The target is 5-formyltetrahydrofolate cyclo-ligase from Alphaproteobacteria.

Target sequence: MITSISQKKKDLRKILFLKRKNIKKKTKNYFNVTLFDELRHKINFETITSVASFISIKSEFPTNDLNKHIMQMNKILSLPKIEPNTEILIFRQYQDNDELNLGKFNIPEPSITKKKVFPELIFVPCLGFDFNGYRIGYGGGYYDKTFAHLKKNNFKFYTVGIAFDDQKIIEVPTEDFDYKLDYVLTEKKLYSCL

Starting minibinder: MEDLLQQLERIFDRAERRGELTFEDAREIRRAYKNAPEEDKEDAFMFMRIELDAMGDALSLFEGIEDPDLPGRIVNSSDEEFLEFLRRVRRR

Here is the predicted structure of the unmutated complex.
């Protein structure tokens, strides 16, 4: 049987999801401010006003400390929301203690009443990544479609995958529409994929 | 004790070996999910999305219900909605 790139990704997602759960159990430290500072200098973070992050699910690299750090640096933090009749993510401002609502995929999302933000820096969840900056996501293509939309409309932004270091694989199967990330930040290293 | 994700792994492995996700599999998934601690449900829901997306022809009993939200229909619906969903799938 010939296995398409799409089917290879589907099969790989199952393997990587279970692997990530195990990696998290063995990982003791997560957010590393020194590695975040390396990122800040590479992207001239002082000029950036708005940052999109995400609320991690249990098996993901925890984003709580990252998100708190972003807000402590007086940046506008936004979180993704899947809104009606759209194939892309809309980023809406999140402030400490804001109420979040479970969205379409049981993921906490900001209220539709929160200010829409066009982020200049976007942190992205991964099931896996390679040194070339390609990631395996959850299969909906929401981030890839969102990045394509932002680029088509001439928005300037950086993309940074968030993952455990052991989520790195030799090569992600890729298709033409898969977006290449600028960086991947792990608990051990900042990977430059430019 | 086996956690929710381990229970789901077993159900999906069995369905894959059989070549078909059955109505009883869907009921078993729903039961396991609803009985589990909330803290286990985030990963389980994402895993279901990944597994169902990969099943292809093994979802033949659910063919004709084109909803990318199939996991949600199984585990997030009310009991009445779930029973109606199964009735619609059976009538195909």
């Amino acid at each position: 049987m010939i296995t398409s790139i799409s089917q290879k990704k589907k099969d790989l997602r199952k393997i990587l999801f279970l692997k990530r759960k195990n990696i998290k159990k063995k990982t003791k430290n997560y957010f590393n401010v020194t590695l975040f500072d390396e990122l800040r200098h590479k992207i001239n973070f002082e000029t950036i006003t708005s940052v999109a992050s995400f609320i991690s699910i249990k098996s993901e690299f925890p984003t709580n400390d990252l998100n708190k750090h972003i807000m402590q640096m007086n940046k506008i933090l936004s979180l993704p929301k899947i809104e009606p009749n759209t194939e892309i993510l809309i980023f809406r401002q999140y402030q400490d203690n804001d109420e979040l609502n479970l969205g379409k995929f049981n993921i906490p999302e900001p209220s539709i009443t929160k200010k829409k933000v066009f982020p200049e820096l976007i942190f992205v969840p991964c099931l896996g990544f390679d040194f070339n900056g390609y990631r395996i996501g959850y299969g909906g293509g929401y981030y890839d479609k969102t990045f394509a939309h932002l680029k088509k409309n001439n928005f300037k932004f950086y993309t940074v995958g968030i993952a455990f270091d052991d989520q790195k694989i030799i090569e992600v199967p890729t298709e033409d529409f898969d977006y290449k990330l600028d960086y991947v930040l792990t608990e051990k290293k900042l990977y430059s994929c430019l | 004790m086996e956690d929710l994700l381990q229970q789901l792994e077993r159900i999906f492995d069995r369905a894959e070996r059989r070549g078909e996700l059955t109505f009883e599999d869907a009921r078993e998934i729903r039961r396991a999910y609803k009985n589990a601690p909330e803290e286990d449900k985030e990963d389980a829901f994402m895993f279901m999305r990944i597994e169902l997306d990969a099943m292809g022809d093994a979802l033949s009993l659910f063919e004709g219900i084109e909803d990318p939200d199939l996991p949600g229909r199984i585990v997030n619906s009310s009991d009445e909605e779930f029973l109606e969903f199964l009735r619609r799938v059976r009538r195909r």

All structures and binding outcomes here are computed predictions, not laboratory measurements.

## Mutant 1

Problem: Does the binder attach better after E9T in helix 1 and E42H, R49V and I50Y in helix 3?

Solution: No, predicted attachment is far weaker, with no reliable pose. In the starting design, which remains the current lead, I50 rests against target R13, K14 and F17, where tyrosine may be too bulky. The other edits disturb contacts with target L18, I57, K58 and F105, so the cause is unresolved.

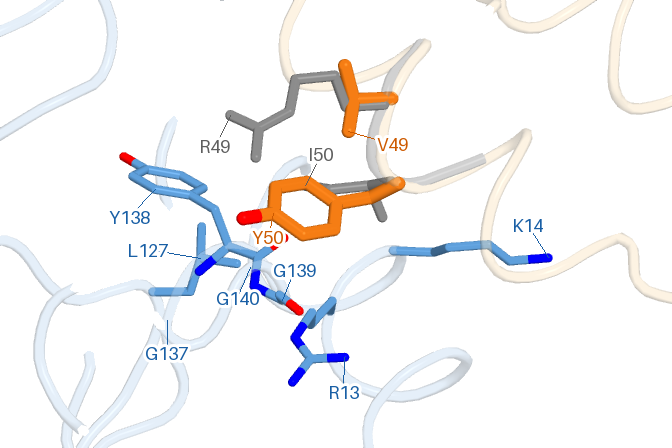
I50Y and R49V overlaid on the starting pose near target R13, K14 and Y138, with old side chains gray, new ones orange and target residues blue. Dashes in these pictures mark polar contacts in a single prediction; the text follows the consensus of the predictions, so the two can differ.

## Mutant 2

Problem: What do M46I and E51Y, both in helix 3, do to target engagement?

Solution: Engagement is predicted to strengthen, and both edits carry forward. I46 keeps methionine's contacts with target F17, I57, I107 and Y138 and adds F105; a stiffer, branched side chain may suit this hydrophobic patch. Y51 lies against target K14, as glutamate did. The binder's A54 backbone gains a hydrogen bond to target Q7, while its L5 leaves target L18. Neither edit is tested alone.

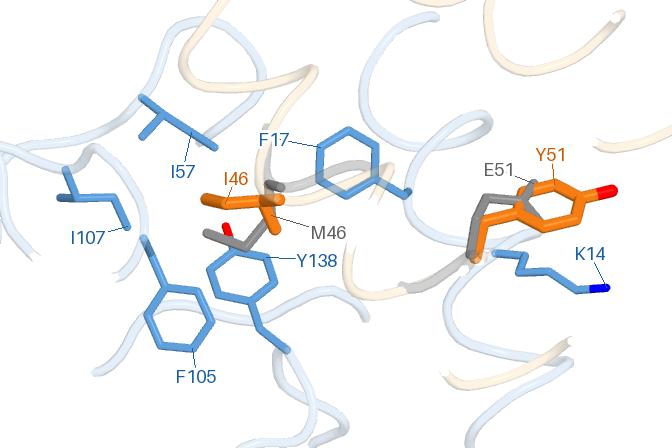
M46I and E51Y with target K14, F17, I57, F105, I107 and Y138.

## Mutant 3

Problem: Which binds more strongly, the current lead or its helix 3 mutant E42V, F45Y, I50W, D53N?

Solution: The lead, by a wide predicted margin; the mutant finds no dependable placement. D53N removes the charge that pairs with target K10, and tryptophan may crowd the space beside target R13, K14 and F17. Contacts with target I57, F105 and N106 are also at stake.

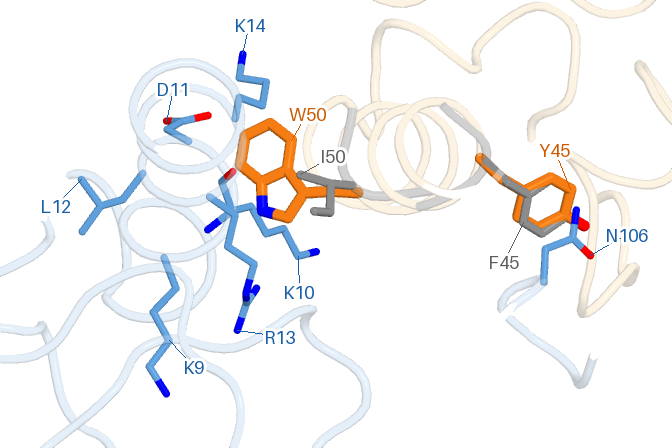
I50W and F45Y overlaid on the lead's pose near target K10, R13, K14 and N106.

## Mutant 4

Problem: Do A32V in helix 2 and D67P in a loop improve attachment?

Solution: No, the model predicts much poorer attachment and cannot place the binder confidently. Neither original residue steadily touches the target, so contacts do not explain this. A branched valine or rigid proline might strain the binder's fold.

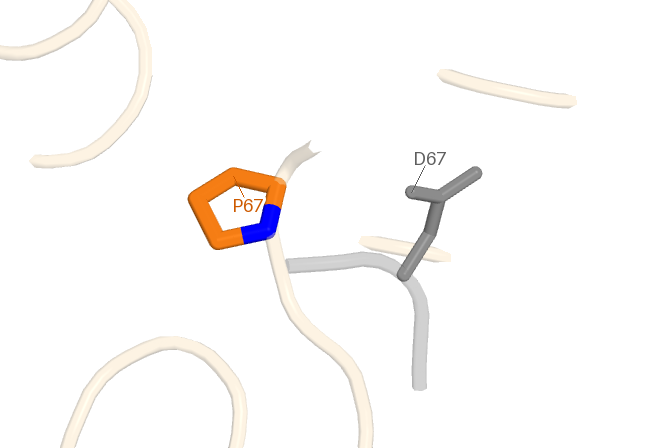
D67P overlaid on the lead's pose, with no target residue close enough to draw.

## Mutant 5

Problem: Predict the effect on engagement of Y33F, D43E, F45Y and N76A, spread over helices 2 to 4.

Solution: Predicted engagement falls sharply, and the pose shifts. F33 lacks the hydroxyl that hydrogen-bonded to target N106, and Y45 and A76 lose touch with that residue too. The longer E43 still hydrogen-bonds to target S59 and touches F17, but no longer nestles against I57, K58 and S59. These losses may add up.

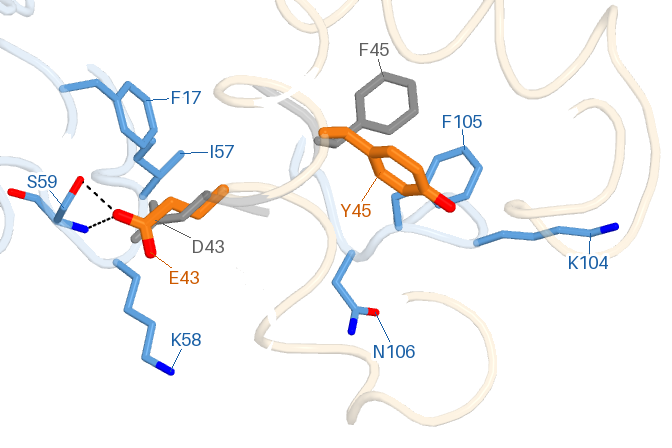
D43E and F45Y with target F17, I57, K58, S59, F105 and N106.

## Mutant 6

Problem: Rank Y33R, E42D, F47L and N76D, in helices 2 to 4, against the current lead.

Solution: The lead is predicted to bind far more strongly, and the mutant's pose is uncertain. Leucine may cover target F17 and L18 less well than the F47 ring does. The other edits shorten the side chain touching target I57 and put charges near N106.

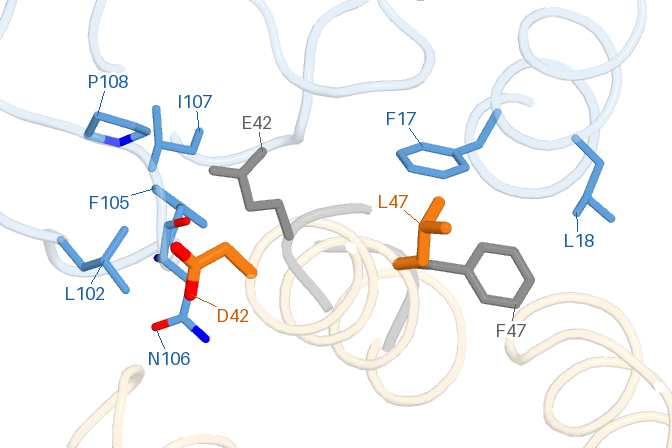
F47L and E42D overlaid on the lead's pose near target F17, L18, F105 and N106.

## Mutant 7

Problem: Does the binder hold on better with D43H and F45Q in helix 3?

Solution: No, its predicted hold is much weaker, without a trustworthy pose. D43 hydrogen-bonds to the side chain and backbone of target S59, which a histidine ring may struggle to copy. Polar glutamine also replaces the aromatic ring lying against target F105 and N106.

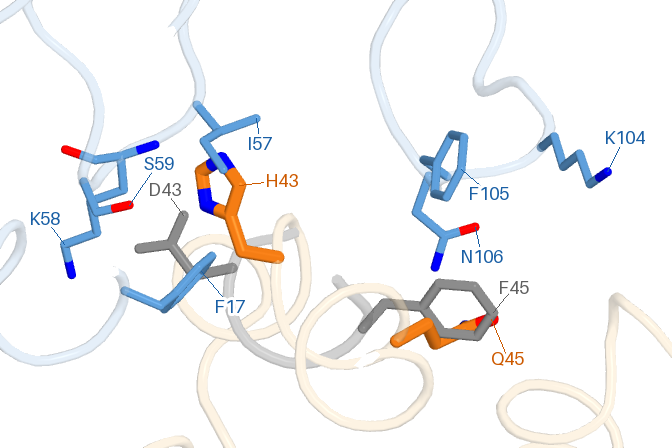
D43H and F45Q overlaid on the lead's pose near target F17, S59, F105 and N106.

## Mutant 8

Problem: How does engagement respond to L5E, E9Y and E16D in helix 1, with D43T in helix 3?

Solution: It is expected to weaken greatly, and no convincing pose emerges. L5E puts a charge beside target F17, E9Y adds bulk at L18, and E16D shortens the acid that pairs with K14. Threonine may not reach target S59 as D43 does. Any of these could contribute.

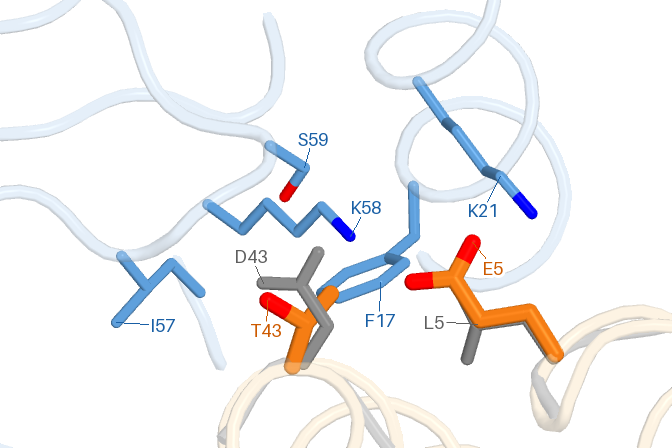
D43T and L5E overlaid on the lead's pose near target F17, K21 and S59.

## Mutant 9

Problem: Which is the stronger binder, the current lead or the mutant with E42V and I46S in helix 3?

Solution: The prediction heavily favors the lead, and the mutant shifts position. S46 keeps only target F17, losing I57, F105, I107 and Y138, whereas V42 retains target I57 and adds N106. A small polar serine leaving the hydrophobic patch unfilled is the likelier cause, though it is not isolated.

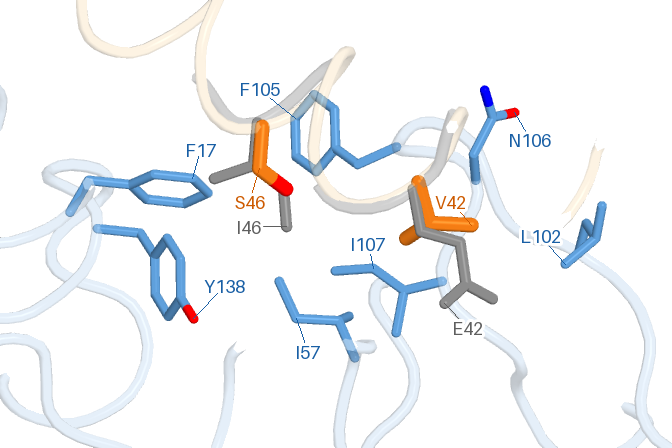
I46S and E42V with target F17, I57, F105, N106, I107 and Y138.

## Mutant 10

Problem: Is attachment better after D43W and Y51Q in helix 3?

Solution: No, computed attachment is far worse, with no settled pose. Tryptophan lacks the carboxylate that accepts hydrogen bonds from target S59, and may be too large there. Glutamine also removes the ring resting on target K14.

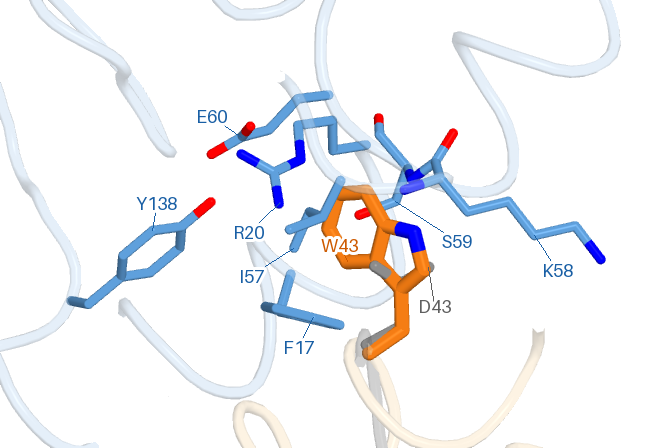
D43W overlaid on the lead's pose near target F17, I57, K58 and S59.

## Mutant 11

Problem: What happens to engagement with E16L in helix 1 and E39D, D40E and A54M in helix 3?

Solution: The model expects a large drop and offers no reliable pose. E16L removes a salt bridge to target K14, while the swapped acids change their reach toward target K58. A54 sits close to target Q7, K10 and K14, perhaps too close for methionine.

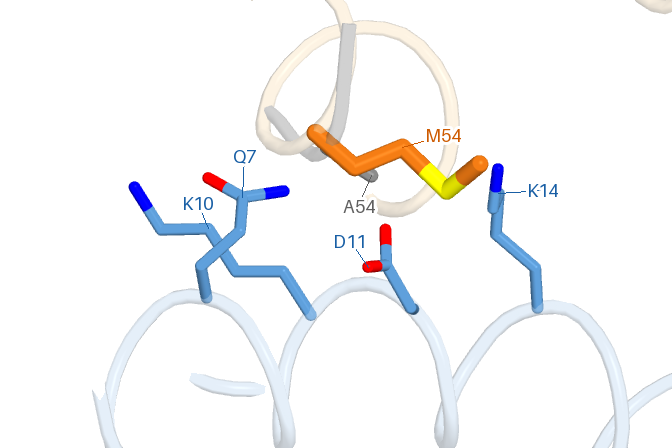
A54M overlaid on the lead's pose near target Q7, K10, D11 and K14.

## Mutant 12

Problem: How does L5V in helix 1, with D43L, F45M and I50W in helix 3, rank against the current lead?

Solution: It ranks far lower in predicted binding, and its placement is doubtful. L43 cannot hydrogen-bond to target S59 through its side chain, V5 offers less surface to target F17 and K21, and M45 has no ring for target F105. A large aromatic at binder position 50 again accompanies a loss, though never alone.

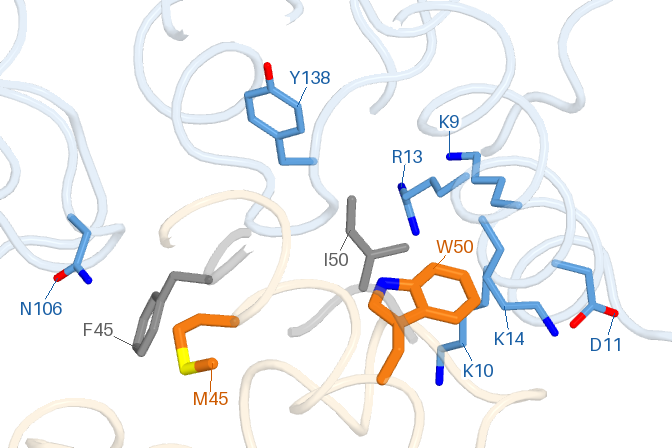
I50W and F45M overlaid on the lead's pose near target R13, K14, N106 and Y138.

## Mutant 13

Problem: Do Q6E and E9A in helix 1, with A26L and R27E in helix 2, make the binder attach better?

Solution: Yes, predicted attachment is far better, and all four edits carry forward. E6 forms a salt bridge with target K21, where glutamine had no steady contact. A9 only grazes target L18, and L26 and E27 make no lasting target contact. Binder D3 gains a salt bridge to target K25 and packing against K21, and binder E39 settles against target K58. Contacts lost are binder Y33 with target N106, E42 with I57, and D43 with K58. Added negative charge plausibly suits this lysine-rich surface, but no edit earns the credit alone.

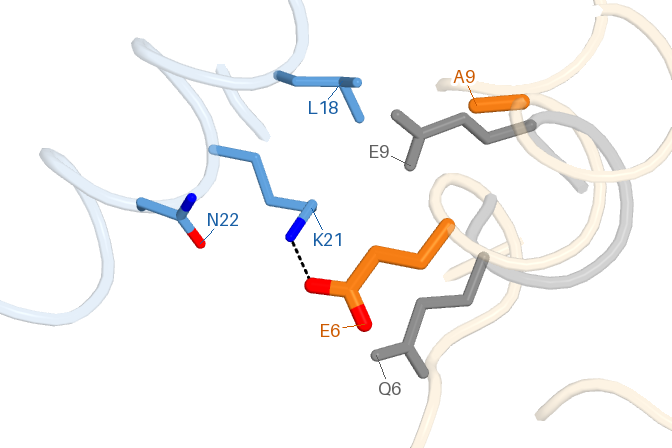
Q6E and E9A with target L18, K21 and N22.

## Mutant 14

Problem: Predict how Y51F in helix 3 and D67Y in a loop affect engagement.

Solution: Engagement is predicted to weaken. F51 still lies against target K14, and binder position 67 stays off the interface. Elsewhere, binder E39 loses its packing and salt bridge with target K58, and binder D3 its packing against target K21. The edited residues' contacts do not explain this, though losing an acid might matter.

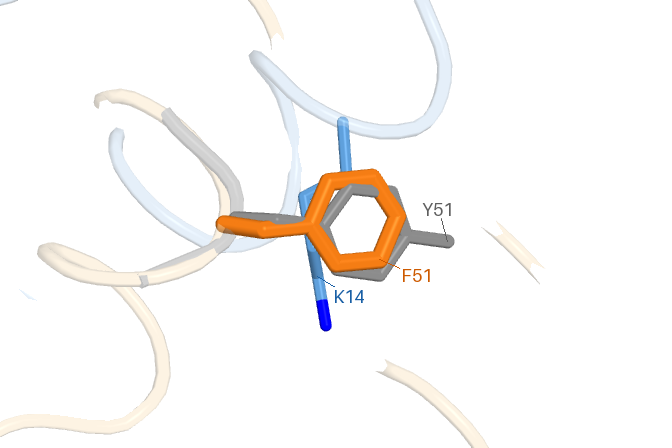
Y51F beside target K14.

## Mutant 15

Problem: Which binds more strongly, the current lead or a mutant with E6G in helix 1 and D43E, F45Y and R49N in helix 3?

Solution: The lead has the stronger predicted binding. G6 loses the salt bridge to target K21, and binder D3 loses its bridge to target K25. E43 keeps hydrogen bonding to target S59 but trades packing on I57 and S59 for K58. Y45 again loses target N106, while N49 keeps F105. New contacts from binder E42 and I46 to target I57 apparently do not compensate.

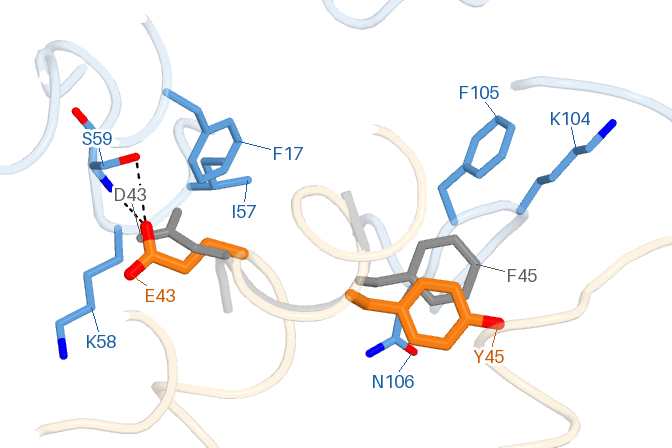
D43E and F45Y with target F17, I57, K58, S59, F105 and N106.

## Mutant 16

Problem: Does attachment improve with R31E in helix 2 and L83A in helix 5?

Solution: No, it is predicted to be much worse, with no credible pose. Neither original residue steadily contacts the target, so the interface gives no explanation. Trimming L83 could loosen the binder's core, and R31E shows that adding an acid is no guarantee of a gain.

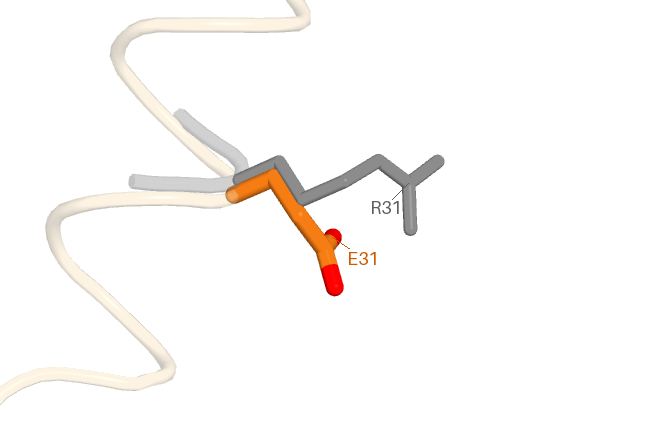
R31E overlaid on the lead's pose, with no target residue near enough to draw.

## What the target wants

Mutant 13 is the best design overall, carrying Q6E, E9A, A26L, R27E, M46I and E51Y. Its modelled interface is confident, and its predicted binding is far better than the starting design's.

Final sequence: MEDLLEQLARIFDRAERRGELTFEDLEEIRRAYKNAPEEDKEDAFIFMRIYLDAMGDALSLFEGIEDPDLPGRIVNSSDEEFLEFLRRVRRR

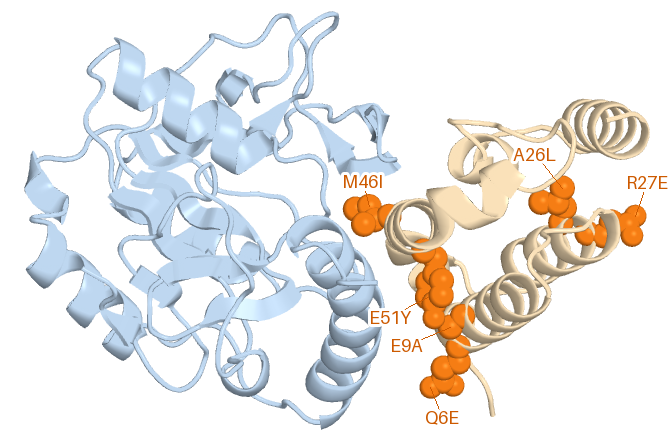
The final complex, with the target pale blue, the binder pale orange and side chains that differ from the start as orange spheres.

The predictions favor a hydrophobic center on binder helix 3. I46 meets target F17, I107 and Y138; F47 covers target F17 and L18; I50 fits against target R13, K14, F17 and Y138; and F45 lies on target F105 and N106. Binder L5 adds cover for target F17, and Y51 rests on target K14.

Around that center, they favor acids facing the target's lysines: D3 for K21 and K25, E6 for K21, E16 for K14, E39 and D40 for K58, and D53 for K10. The short binder D43 hydrogen-bonds to target S59, and the small A54 sits with its backbone bonded to target Q7.

They disfavor mutants that replace binder D43 or F45, put serine at 46, or add bulk at 50 or 54, although each of these edits comes with others. Even edits away from the interface can cost predicted binding, so the supporting fold deserves care too.